Target, the anti-CBASS protein Acb1: MGNFTAALEVANTDWHITLCFCKAEKLGRFRTGHEATASCKVIDVKHWKDHDITVLIFDNPPGGLIDRRHNYYKKLGYGYDHEFIPHATVAKGNQVDKFKHYIGKSLMVGGEYARTF

Starting binder, a minibinder of 87 residues: QYHFFNKEALKKIYNKIDKQNDPKIRKKGFSDLVKNFKKFFKSKEGKKFIKKKEKGPGGELLKMFFKVKDKEDPEFLVMLVLDVLAQ

The site on the target combines a helical face (R68, Y72, K75, L76) with a loop running from L27 to A36, next to the strand residues F4 and T116. All structures and effects on binding here are a model's predictions, presumably reasonable but not measured. Every replacement is in the binder, and each mutant is compared with the baseline, the best design up to that point.

## Mutant 1

Q: M64, in binder helix 4, rests against target L76. What does M64Y do?

A: The predicted effect is negative, so the starting design remains the baseline. Tyrosine still meets L76 and adds a hydrogen bond to the backbone of target K75. However, the K75 salt bridge passes from binder D73 to E72, and binder L80 loses target Y72. The rigid ring may disturb its neighbours.

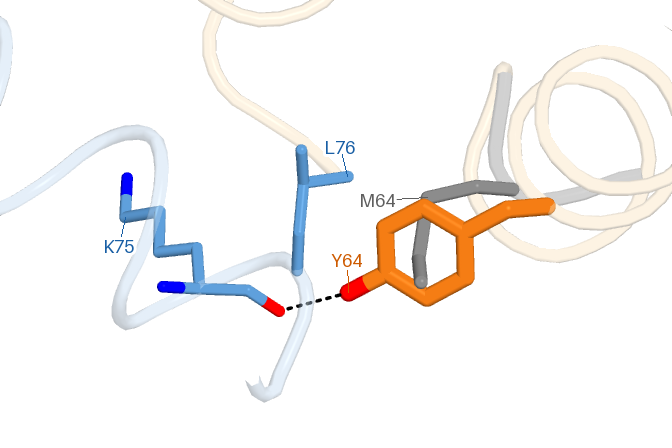
M64Y beside target K75 and L76, with the old side chain gray, the new one orange and target residues blue. Here and below, any dashes link polar atoms that lie close in one sampled model; some don't hold up in repeat predictions, and the text doesn't count them.

## Mutant 2

Q: L80, in binder helix 5, touches target Y72. How does L80Y fare?

A: Predicted affinity falls sharply. The tyrosine reaches both Y72 and L76 on the target, but binder F76 loses L76, and the K75 salt bridge again shifts to E72. A large ring probably crowds this patch.

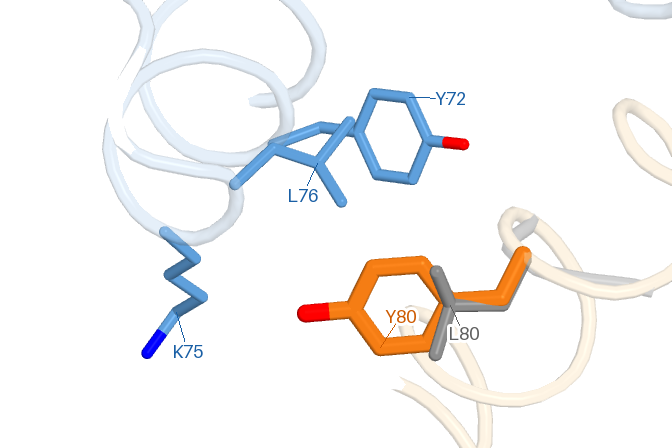
L80Y with target Y72, K75 and L76.

## Mutant 3

Q: Binder L61, in helix 4, lies against target F30. What follows from L61V?

A: The modelled interaction gets weaker. Valine keeps the F30 contact, while binder D83 loses some contact with target T32. The shorter side chain may fill the space less well.

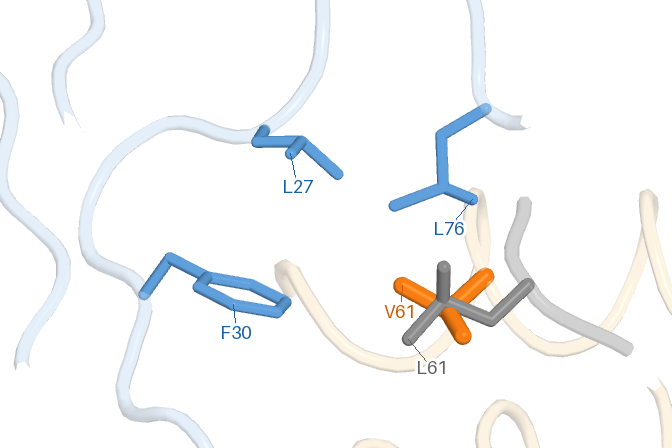
L61V with target L27, F30 and L76.

## Mutant 4

Q: Binder K11, in helix 1, forms a salt bridge with target E35, and F76, in helix 5, sits against target Y72, K75 and L76. What about K11L/F76M?

A: The pair has a negative predicted effect. Leucine touches E35 without pairing with its charge, a role binder K7 takes up, and methionine keeps the partners of F76. Losing either the charge or the ring could be responsible.

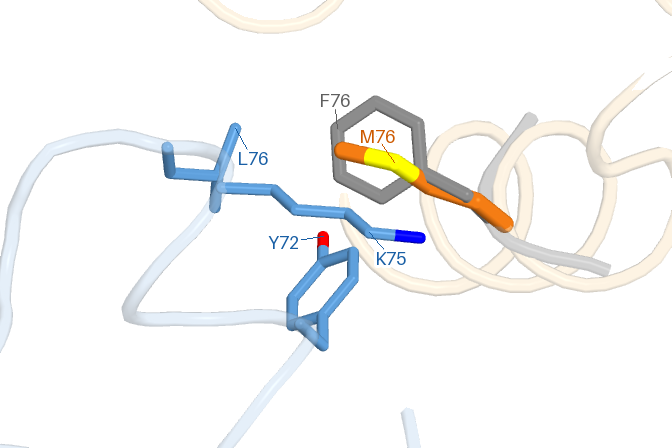
F76M with target Y72, K75 and L76.

## Mutant 5

Q: Binder D83, in helix 5, touches target F30 and hydrogen bonds to T32, Y72 and the G33 backbone, while K11 pairs with target E35. What does K11R/D83E do?

A: The modelled interaction gets much weaker, and no reliable binding position emerges. Both charges are preserved, but glutamate may be too long for the hydrogen bonds that aspartate makes. This mutant alone cannot separate the two replacements.

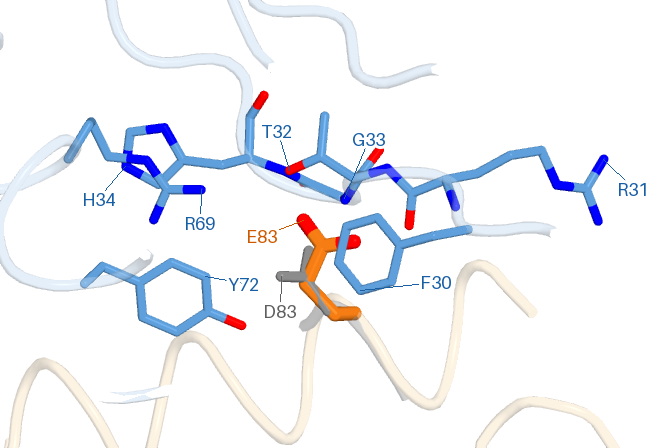
D83E laid onto the baseline's pose, near target F30 to H34, R69 and Y72.

## Mutant 6

Q: Binder D18, in helix 1, forms a salt bridge with target R68, and P57, in helix 4, touches target L27. How does D18E/P57V compare?

A: Predicted affinity is about the same, and the baseline stays. Glutamate preserves the salt bridge, while valine keeps L27 and adds target G28. Both seem to do much the same job as before.

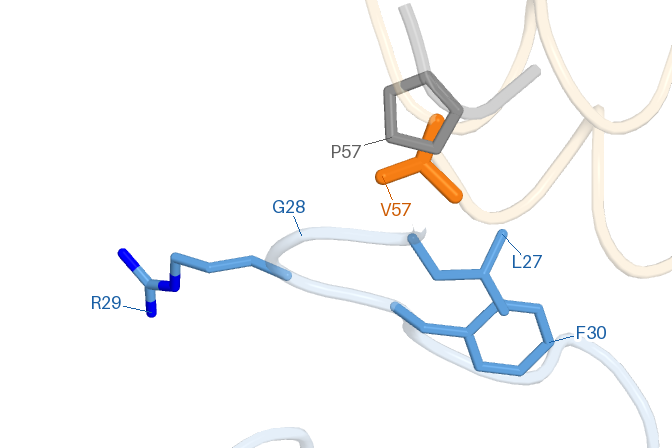
P57V with target L27, G28, R29 and F30.

## Mutant 7

Q: In binder helix 5, E75 pairs with target R68, and D83 hydrogen bonds to target T32, G33 and Y72. What happens with E75D/D83S?

A: The predicted effect is strongly negative, leaving the binder's placement uncertain. Both side chains get shorter and may fall short of their partners, and serine also lacks the carboxylate.

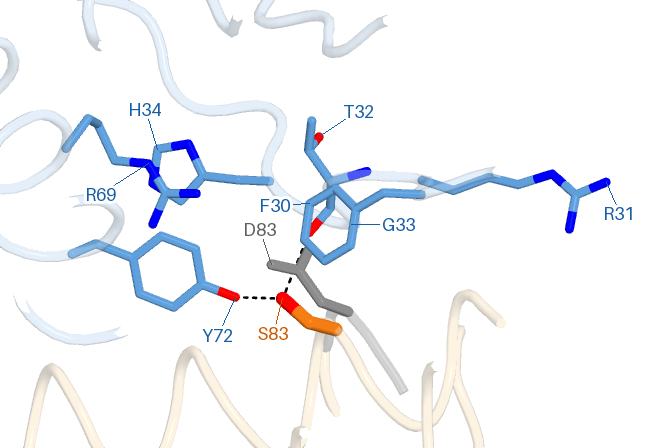
D83S near target F30 to H34, R69 and Y72.

## Mutant 8

Q: Binder P57 touches only L27 in the target loop. What does P57F do?

A: Predicted affinity rises, and this becomes the baseline. Phenylalanine lies along target L27, G28, R29 and F30 and reaches the strand residues F4 and T116. Binder L61 and L80 also gain contact with target L76. The broad nonpolar ring appears to cover a surface that proline leaves open.

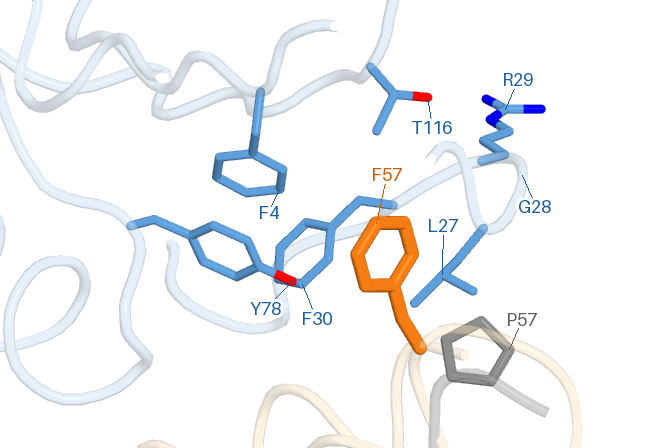
P57F with target F4, L27 to F30, Y78 and T116.

## Mutant 9

Q: Binder F57 spans target L27 to F30, F4 and T116, and D73, in a binder loop, pairs with target K75. How does F57H/D73M fare?

A: Modelled binding weakens greatly, with no dependable arrangement of the complex. Histidine is smaller and more polar than phenylalanine, and methionine cannot form a salt bridge. Either change could matter.

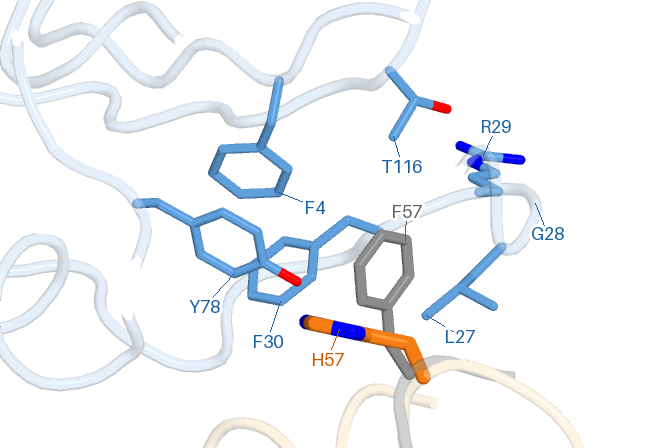
F57H laid onto the baseline's pose, near target F4, L27 to F30, Y78 and T116.

## Mutant 10

Q: Binder K11 and D18 form salt bridges with target E35 and R68, respectively. What comes of K11R/D18S?

A: The modelled interaction gets stronger, and both replacements join the baseline. Arginine keeps the E35 bridge and adds a hydrogen bond to the target G33 backbone, while serine makes no lasting contact. Binder N15 now bonds to the E35 backbone, and binder L82 touches G33. A closer hold on the loop may outweigh the lost R68 bridge, though neither replacement is tested alone. The result also points to D83E as the likelier problem in mutant 5.

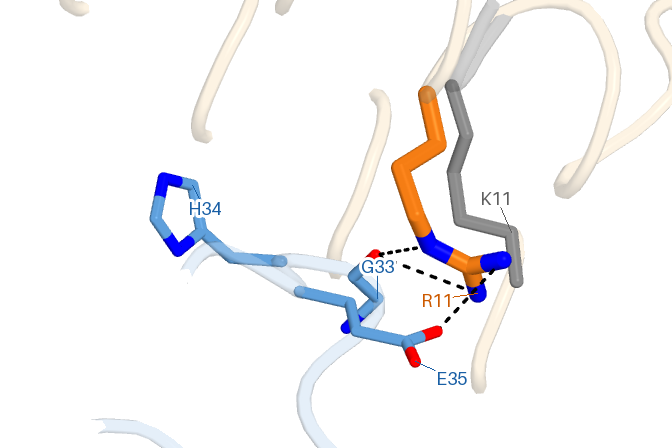
K11R with target G33, H34 and E35.

## Mutant 11

Q: Binder L80 now contacts both Y72 and L76 on the target. What is the effect of L80R?

A: Predicted affinity drops steeply, and the binder has no trustworthy placement. A long, charged side chain probably suits this nonpolar patch poorly, especially on a face already rich in positive residues.

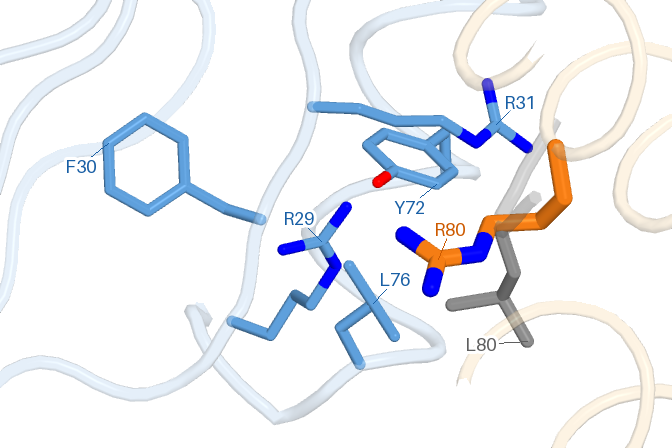
L80R near target R29 to R31, Y72 and L76.

## Mutant 12

Q: A86, near the end of binder helix 5, sits against target R31 and T32. What does A86K do?

A: The predicted effect is strongly negative. Lysine touches T32 and G33 but leaves R31, and binder N15 loses its bond to the target E35 backbone. Extra bulk, or repulsion from R31, may unsettle the fit against the loop.

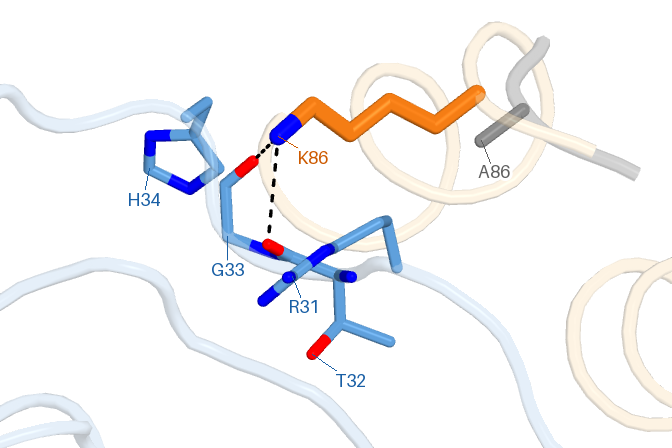
A86K with target R31, T32, G33 and H34.

## Mutant 13

Q: Binder M64 touches target L76, and D83 hydrogen bonds to target T32, G33 and Y72. How does M64W/D83N compare?

A: The modelled interaction is far weaker, and the docking becomes uncertain. Tryptophan may crowd its neighbours, as tyrosine seems to. Asparagine keeps the size of aspartate but loses the charge and turns an acceptor into a donor. Their separate effects are unknown.

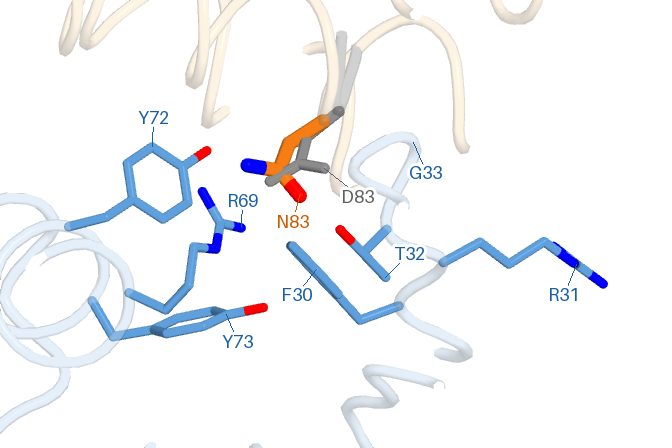
D83N laid onto the baseline's pose, near target F30 to G33, R69, Y72 and Y73.

## Mutant 14

Q: Binder L80 lies against target Y72 and L76. What happens with L80I?

A: The predicted effect is positive, and I80 enters the baseline. Isoleucine keeps L76 but gives up Y72. Binder D83 and A86 lose contact with target T32, and L82 with G33. These contacts do not explain the gain, though the different branching may simply fit better.

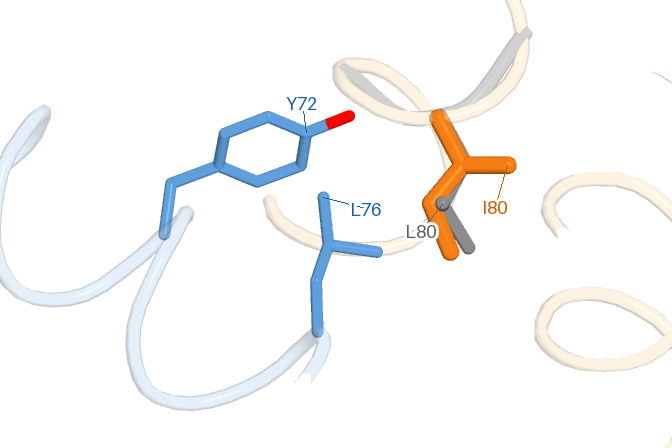
L80I with target Y72 and L76.

## Mutant 15

Q: Binder I80 touches target L76, while D83 meets target F30 and hydrogen bonds to Y72 and the G33 backbone. What about I80F/D83W?

A: Predicted affinity falls a long way, with no convincing bound arrangement. Two large rings on the same helix face probably overfill the space, and tryptophan cannot accept hydrogen bonds as aspartate does.

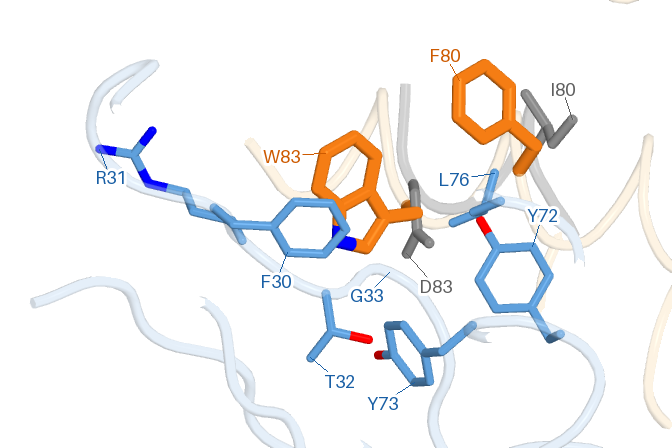
I80F/D83W laid onto the baseline's pose, near target F30 to G33, Y72, Y73 and L76.

## Mutant 16

Q: Binder M64 contacts target L76, and the terminal Q87 hydrogen bonds to the backbone of target R31. How does M64F/Q87K fare?

A: The modelled interaction weakens greatly, and the binder's position is unresolved. Phenylalanine may crowd position 64, or lysine may be repelled by target R29 and R31.

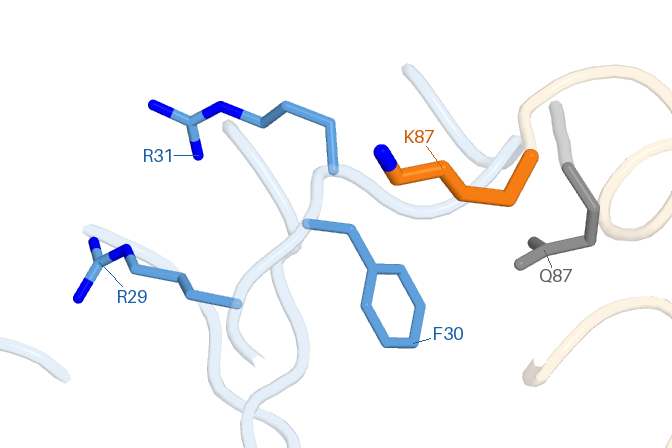
Q87K near target R29, F30 and R31.

## Mutant 17

Q: E60, in binder helix 4, rests against target L27. What does E60V do?

A: Predicted affinity hardly changes, so the baseline keeps E60. Valine only grazes target L27 and Y78, which suggests that this position contributes little.

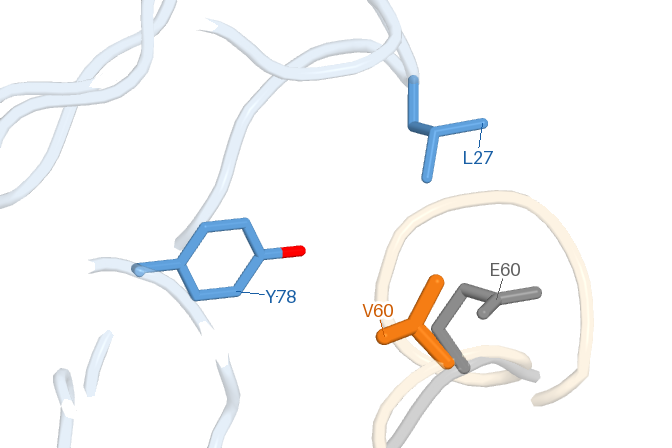
E60V with target L27 and Y78.

## Mutant 18

Q: Binder F57 covers target L27 to F30 and reaches F4 and T116. What follows from F57K?

A: The predicted effect is strongly negative, and the model cannot place the binder reliably. Lysine lacks the flat nonpolar face and brings a positive charge near target R29, both plausible causes. F57 stays.

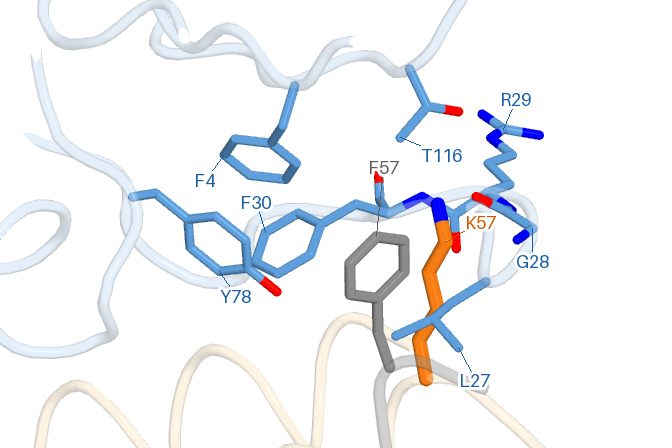
F57K laid onto the baseline's pose, near target F4, L27 to F30, Y78 and T116.

## The final design

The best design overall carries K11R/D18S/P57F/L80I. Its predicted binding is far better than that of the starting design, and its interface is modelled with confidence.

Final sequence: QYHFFNKEALRKIYNKISKQNDPKIRKKGFSDLVKNFKKFFKSKEGKKFIKKKEKGFGGELLKMFFKVKDKEDPEFLVMIVLDVLAQ

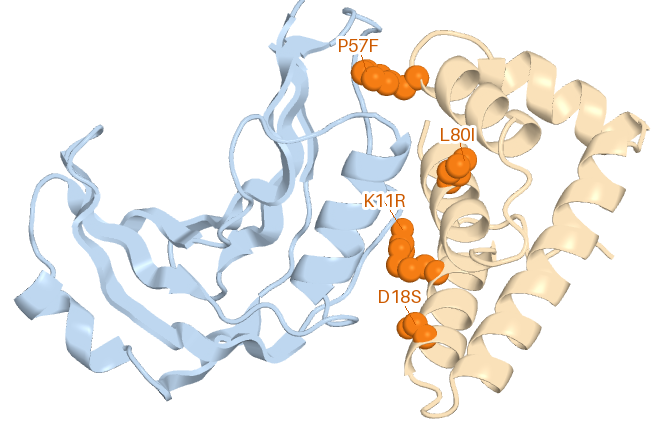
The whole final complex, with the target pale blue, the binder pale orange and the side chains that differ from the start as orange spheres.

## What this target wants

The predictions favor phenylalanine at binder position 57, spread across target L27 to F30 and reaching F4 and T116. Around target Y72 and L76 they favor a nonpolar cluster of binder L61, M64, F76, M79 and I80. Position 80 does best with isoleucine and poorly with tyrosine or arginine. Valine at 61 is unfavorable, as is every mutant with an aromatic ring at 64.

Polar contacts hold the rest. Binder D83 bonds to target Y72 and the G33 backbone, and every mutant that replaces it is predicted to be far worse, although each carries a second replacement. Binder R11, favored together with S18, joins Y14 and N15 in holding target G33 to E35, while binder D73 pairs with target K75. The salt bridge from position 18 appears dispensable, and position 60 tolerates valine.

Beside target R31, the predictions favor keeping the small A86 and the neutral Q87. They argue against new positive charges at binder positions 57, 80 and 86, near the arginine-bearing part of the target loop.